The target is a helix-turn-helix domain protein from Desulfovibrionaceae.

Target sequence: MARRVKLAREEIERIRRLKTWLAMRGLSQRDLADALEIHPSMITRIFKGQRKPGERIRQLVELGVPPHLLPPPGTRGPGRPAKNRN

Starting minibinder sequence: PSKKELKKLEEEFQQDFYKFVLLLQSNFESYVNIAKNEGEEAVKKIMKKMAKKARKKLKKKFGKDLSKKADRVKDFADEFFDTVEDLADAQ

Co-folded model of the target and the binder:
């Protein structure tokens, strides 16, 4: 099978909470994709942080999605430098 | 049906749909373990059966008026399964 993008447990839990939040409101990822006029696979990639288009994330917040359940907008620069201690 | 009656049916549908969501969520770690120990196809079979059964119950109870909303059972099951796979793969 194609290898999935590896996600930290914290990100997987965020995504689970987001999907639950949508379900509690009678919404699906398809409903959001339709509202934004994008393909359902794109909404999945945004949820997982594989795509971080600032405009789409703002559109989701404007639709009422809690910002803390969405990935942060794309960031430049490296993460923490590697530290070779042991 | 009147606007008021339809709104009440939609609220009742949402409550029953919620029960399905909570059932899957309460078993999340069990499904992850099954995916790790027996493979993701074992979980896929379980979830397909559960979604099919739940969709049938919702269609039977709410009939023609809300039958399209019952398709959300499959949508949620697919989304939930994707999250099970993500965690099983993350190891």
């Amino acid at each position: 099978m194609a290898r999935r993008v590896k996600l930290a447990r914290e990100e997987i839990e965020r995504i689970r909470r987001l999907k639950t939040w949508l379900a509690m409101r009678g919404l699906s990822q398809r409903d959001l994709a339709d509202a934004l006029e994008i393909h359902p696979s794109m909404i999945t990639r945004i949820f997982k942080g594989q795509r971080k288009p600032g405009e789409r994330i703002r559109q989701l917040v404007e639709l009422g999605v809690p910002p803390h359940l969405l990935p942060p907008p794309g960031t430049r620069g490296p993460g923490r430098p590697a530290k070779n201690r042991n | 049906p009147s606007k008021k009656e339809l709104k009440k049916l939609e609220e009742e549908f949402q409550q029953d749909f919620y029960k399905f969501v909570l059932l899957l969520q309460s078993n999340f770690e069990s499904y992850v373990n099954i995916a790790k120990n027996e493979g993701e196809e074992a979980v896929k079979k379980i979830m397909k059966k559960m979604a099919k059964k739940a969709r049938k119950k919702l269609k039977k109870k709410f009939g023609k008026d809300l039958s399209k909303k019952a398709d959300r059972v499959k949508d949620f099951a697919d989304e939930f399964f994707d999250t099970v796979e993500d965690l099983a793969d993350a190891q």

All structures and binding changes described here are computational predictions, not experimental observations.

## Variant 1: E85R

In helix 3 of the binder, E85 lies against target R4 and forms a salt bridge with it. With E85R in place, predicted binding is weaker than for the starting design, which remains the baseline. R85 finds no stable partner, and binder D82 loses its bonds to target R4 and K19, although binder Q14 gains a hydrogen bond to the backbone of target M24. Repulsion between the two arginines is a likely cause.

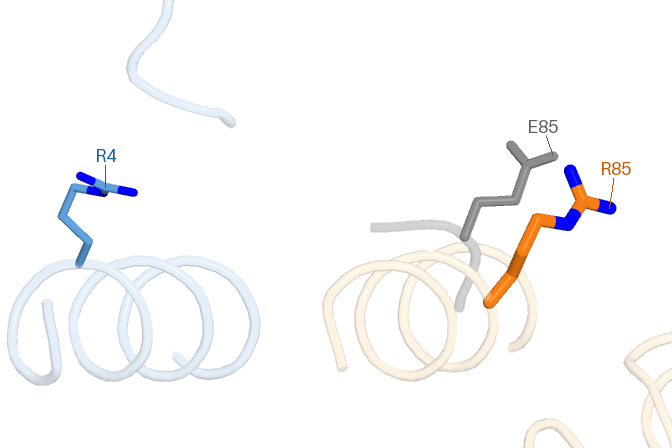
E85R beside target R4, with the old side chain in gray, the new one in orange and the target in blue. These views use one predicted model apiece and draw its polar contacts as dashes; the text counts only contacts that most of the models share.

## Variant 2: R72T

Binder R72, also in helix 3, hydrogen-bonds to the backbone of target G26 and pairs with target D31. R72T, when placed in the baseline, shifts predicted binding very unfavorably. No reliable bound arrangement emerges. Threonine is short and neutral, and probably cannot replace either interaction.

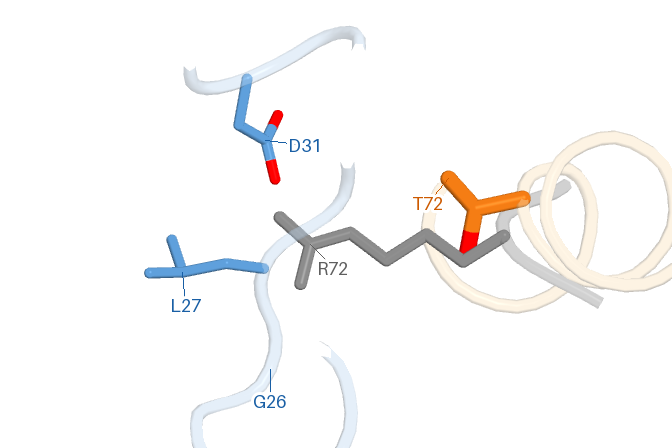
R72T laid onto the earlier design's pose, near target G26, L27 and D31.

## Variant 3: D82E

D82, in binder helix 3, forms salt bridges with target R4, K19 and K48, and its backbone hydrogen-bonds to R4. For the D82E variant, the predicted affinity declines. E82 keeps the bridges to K19 and K48, but both it and binder E85 lose R4, while binder T83 trades its hydrogen bond to K19 for packing. Since the charge is unchanged, the extra methylene probably upsets the geometry of the network.

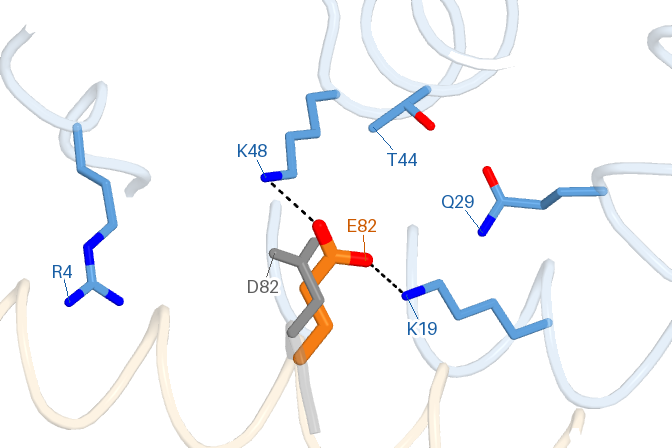
D82E among target R4, K19, Q29, T44 and K48.

## Variant 4: R72F

R72F puts an aromatic ring in place of the binder arginine that reaches target G26 and D31. The prediction is that it greatly reduces binding. The complex cannot be modelled with confidence. Phenylalanine has neither a charge nor a side-chain hydrogen-bond donor, which suggests that bulk alone is insufficient here.

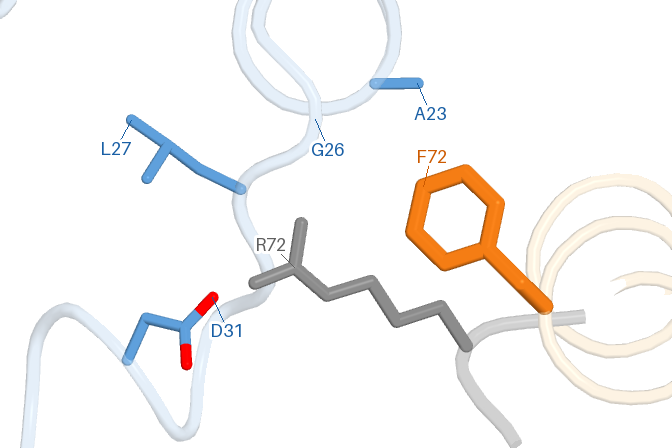
R72F with target A23, G26, L27 and D31.

## Variant 5: D89G

Near the end of helix 3, binder D89 rests against target R4. In the D89G variant, predicted recognition of the target is far poorer. The binder's placement is uncertain, so new contacts cannot be assigned. Glycine removes the side chain and favors helix fraying, and either effect could contribute.

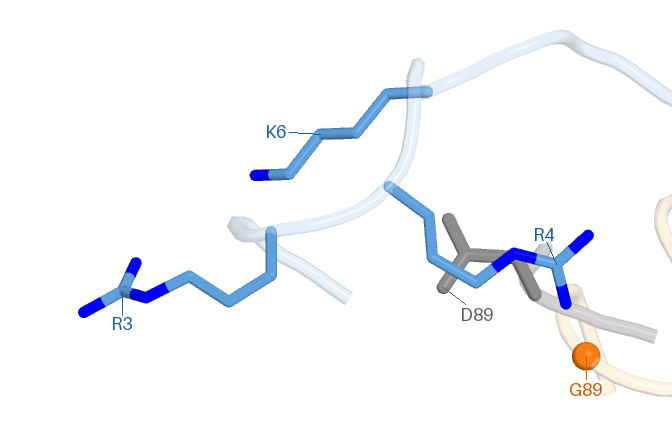
D89G near target R3, R4 and K6.

## Variant 6: E79Y

Binder E79, in helix 3, lies against target K19 and Q29 and hydrogen-bonds to both, using its backbone for K19. With E79Y in place, computed binding is much weaker than for the baseline. No dependable model of the complex results. A bulky, neutral ring probably fits poorly in a polar site that accommodates a flexible acid.

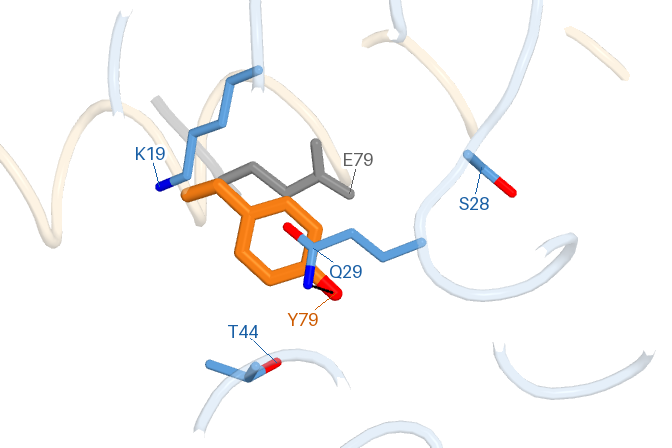
E79Y with target K19, S28, Q29 and T44.

## Variant 7: E85L

E85L replaces the binder glutamate that pairs with target R4 by a nonpolar residue. When placed in the baseline, it shifts predicted binding favorably. L85 gives up the salt bridge but still lies against R4. Leucine may suit the hydrocarbon portion of the arginine, and it also favors a helix, whereas an exposed salt bridge often contributes little. E85L is carried forward.

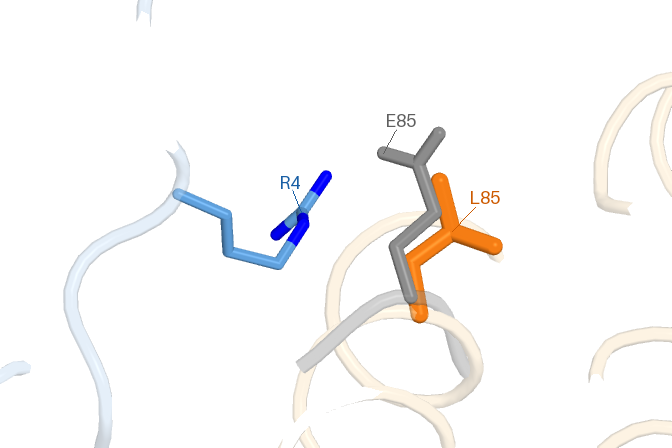
E85L beside target R4.

## Variant 8: E79D

In the new baseline, binder E79 still contacts target K19 and Q29, with a hydrogen bond to the Q29 backbone. For the E79D variant, the predicted affinity declines sharply. The binding mode is left unresolved. Aspartate keeps the charge but is one carbon shorter, so the position appears to depend on reach and shape.

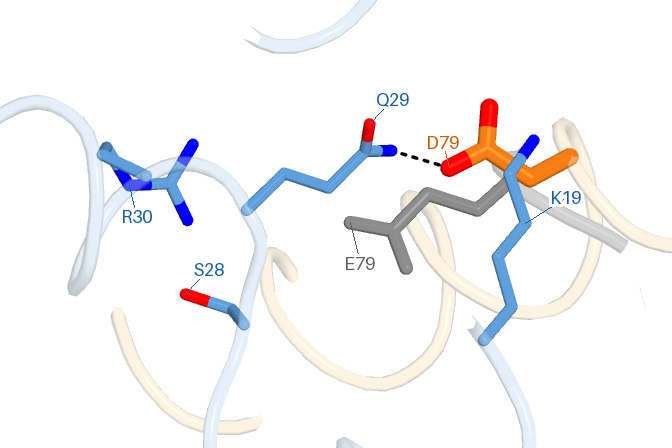
E79D with target K19, S28, Q29 and R30.

## Variant 9: R72A

Binder R72 now lies against target G26 and hydrogen-bonds to its backbone. R72A trims the side chain to a methyl group, and the prediction is a large reduction in binding. No trustworthy bound structure is obtained. Because alanine suits helices well, the loss of the long, basic side chain is a likelier cause than a weakened helix.

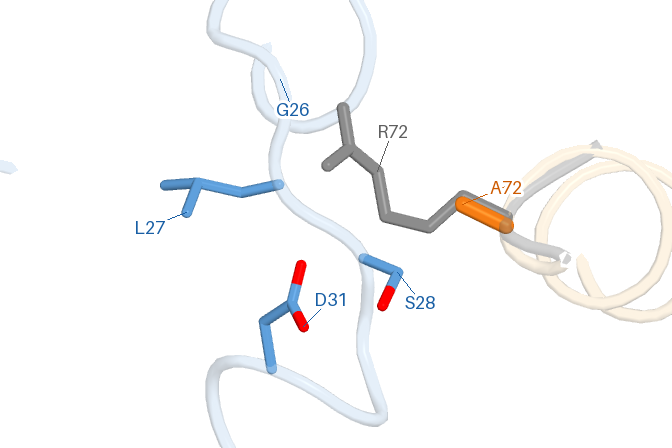
R72A laid onto the earlier design's pose, near target G26, L27, S28 and D31.

## Variant 10: R72K

R72K exchanges the binder arginine at target G26 for lysine. In this variant, predicted recognition of the target is essentially intact. K72 loses the G26 contacts but forms a salt bridge with target D31. Together, the substitutions here suggest a need for length and positive charge, which either residue supplies. The baseline keeps R72.

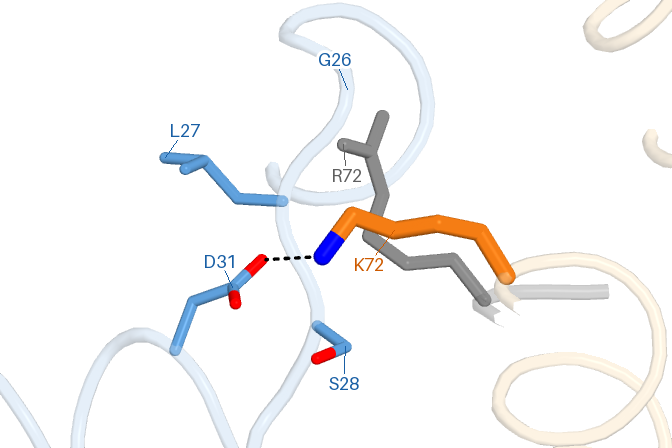
R72K with target G26, L27, S28 and D31.

## Variant 11: F76Y

The ring of F76, in binder helix 3, sits against target A23. With F76Y in place, predicted binding is about the same as for the baseline. Y76 makes the same contact, and its hydroxyl gains no target partner, so the shared ring probably does the work. F76 is retained.

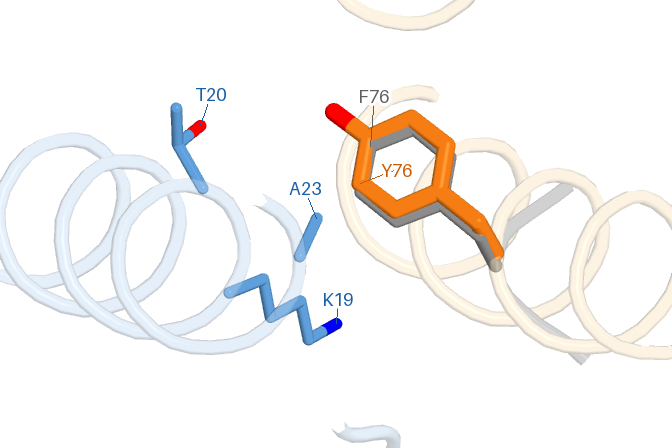
F76Y near target K19, T20 and A23.

## Variant 12: L87M

Binder L87, late in helix 3, touches target R9 and I12. L87M, when placed in the baseline, shifts computed binding favorably. M87 keeps both contacts and extends to target E13, although the backbone of binder D89 loses a hydrogen bond to target K6. The longer, unbranched side chain probably follows the surface of the target helix more closely. L87M joins E85L in the baseline.

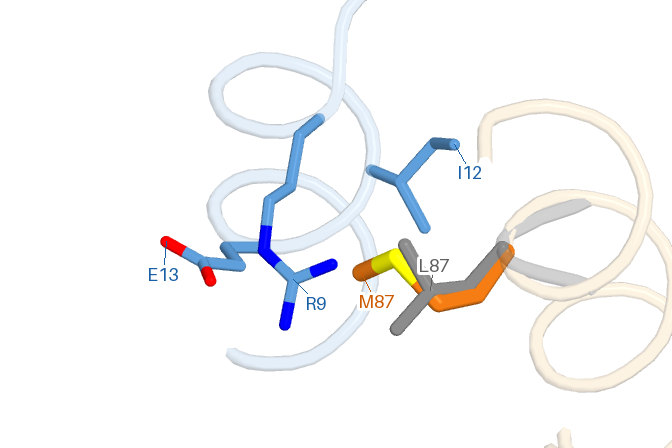
L87M with target R9, I12 and E13.

## Variant 13: D82N

D82N substitutes an amide for the binder carboxylate that bridges target R4, K19 and K48. For this variant, the predicted affinity declines steeply. The salt bridges vanish, and N82 only grazes R4. Contacts of binder V21 with target A23 and binder D89 with target K6 also disappear. D82E preserves charge and D82N preserves size, so the site apparently needs both.

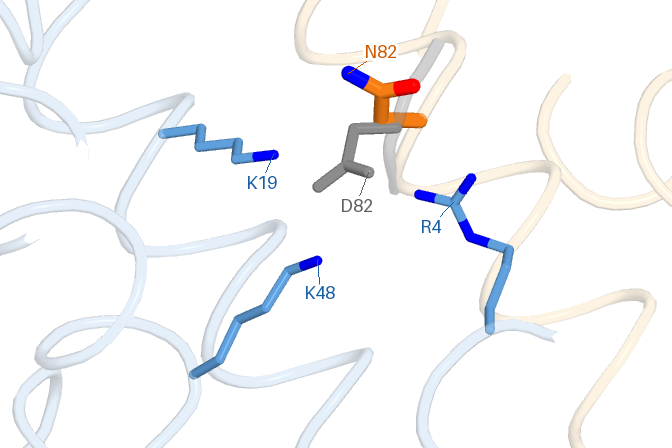
D82N among target R4, K19 and K48.

## Variant 14: Q25F

In binder helix 1, Q25 hydrogen-bonds to target R16 and T20 and leans on R16. The prediction for Q25F is greatly reduced binding. F25 touches both residues, but its ring cannot make those hydrogen bonds. Nonpolar contact seems a poor exchange for satisfying these polar groups.

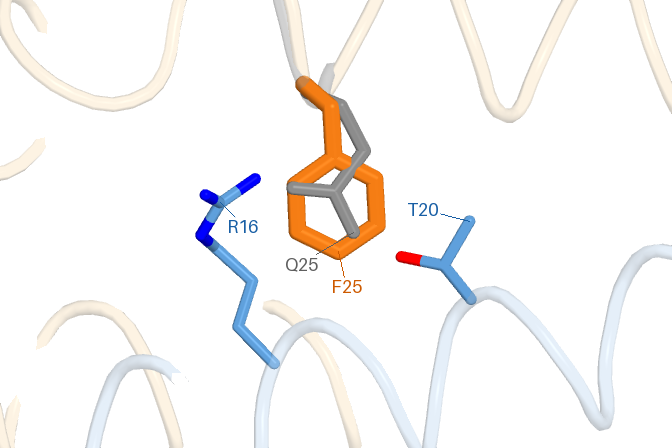
Q25F beside target R16 and T20.

## Variant 15: Y18M

Binder Y18, also in helix 1, rests on target M24. In the Y18M variant, predicted recognition of the target is better. M18 covers target A23 as well as M24, suggesting that a flexible chain fits this small hydrophobic patch better than a rigid ring. The baseline becomes Y18M+E85L+L87M.

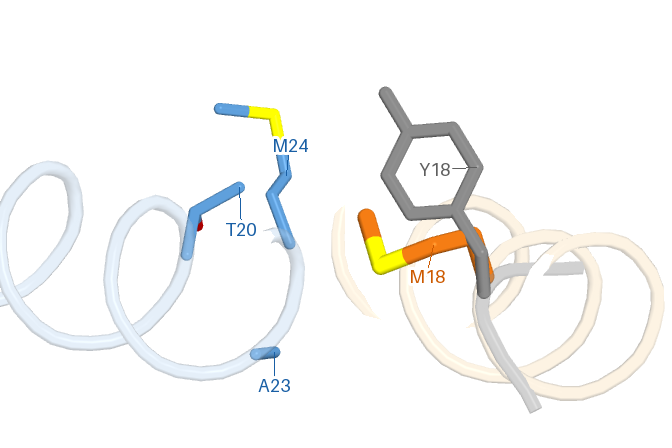
Y18M with target T20, A23 and M24.

## Variant 16: T83W

T83, in binder helix 3, touches target R16 and hydrogen-bonds to target K19. With T83W in place, predicted binding is weaker than for the baseline. W83 lies against both but loses the hydrogen bond. Binder V21 and L22 gain contact with target M24, while binder M18 loses target A23. Binder E79 exchanges its packing and backbone hydrogen bond at K19 for a salt bridge. The large indole probably shifts the interface at a cost that the new contacts do not repay.

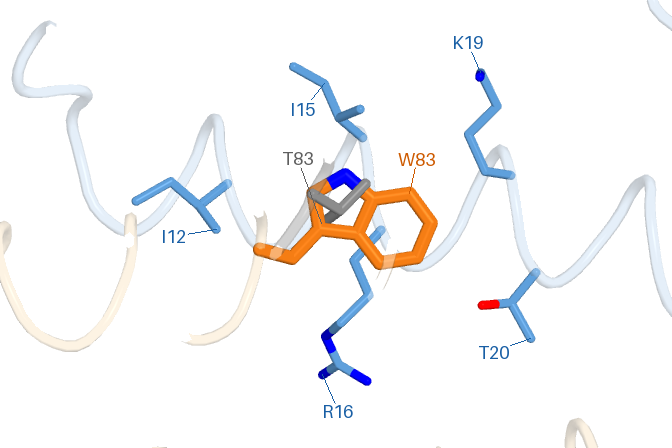
T83W among target I12, I15, R16, K19 and T20.

## Variant 17: D89A

D89A shortens the binder aspartate lying against target R4 to a methyl group. For this variant, the predicted affinity holds about steady. A89 still touches R4, so the charge appears dispensable. The contrast with D89G, tested in an earlier baseline, suggests that a small side chain suffices to maintain the contact or the helix. D89 is retained.

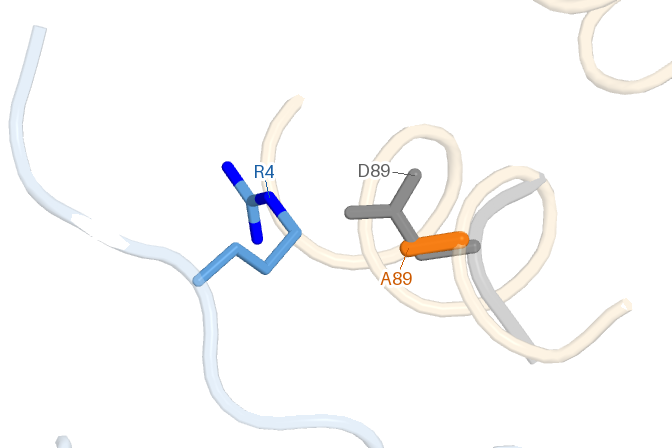
D89A beside target R4.

## The resulting design

The best design is Y18M+E85L+L87M. It is predicted to bind far better than the starting design, and its interface is modelled with confidence.

Final sequence: PSKKELKKLEEEFQQDFMKFVLLLQSNFESYVNIAKNEGEEAVKKIMKKMAKKARKKLKKKFGKDLSKKADRVKDFADEFFDTVLDMADAQ

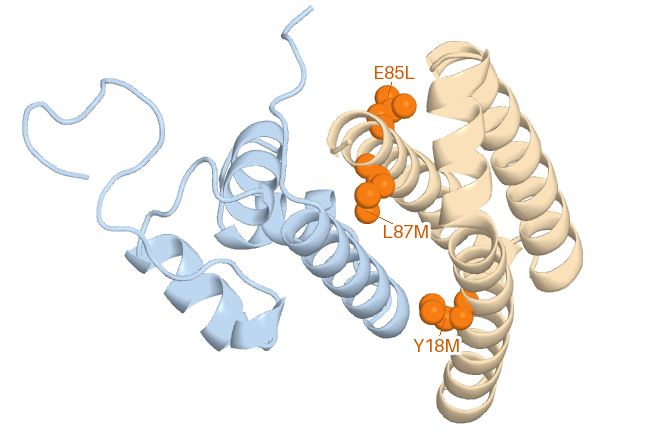
The whole final complex, with the target in pale blue, the binder in pale orange and the Y18M+E85L+L87M side chains as orange spheres.

The predictions favor a binder whose helix 3 presents precisely sized acids to the target's basic surface. Aspartate at binder position 82 bridges target R4, K19 and K48, and glutamate at 79 reaches target K19 and Q29. Binder D86 also pairs with R4 and K48, although no substitution tests it. Elsewhere on the binder, the preferred polar residues are arginine or lysine at 72, glutamine at 25 to hydrogen-bond with target R16 and T20, and a compact threonine at 83.

Around this polar core, the predicted gains come from nonpolar, nonaromatic binder side chains: methionine at 18 on target A23 and M24, leucine at 85 on target R4, and methionine at 87 along target R9, I12 and E13. Binder position 76 accepts phenylalanine or tyrosine, and 89 accepts aspartate or alanine.

The predictions disfavor resizing the acids at binder positions 79 and 82, neutralizing 82, or placing an uncharged residue at 72. They also argue against aromatic rings at 25, 79 and 83, arginine at 85 and glycine at 89.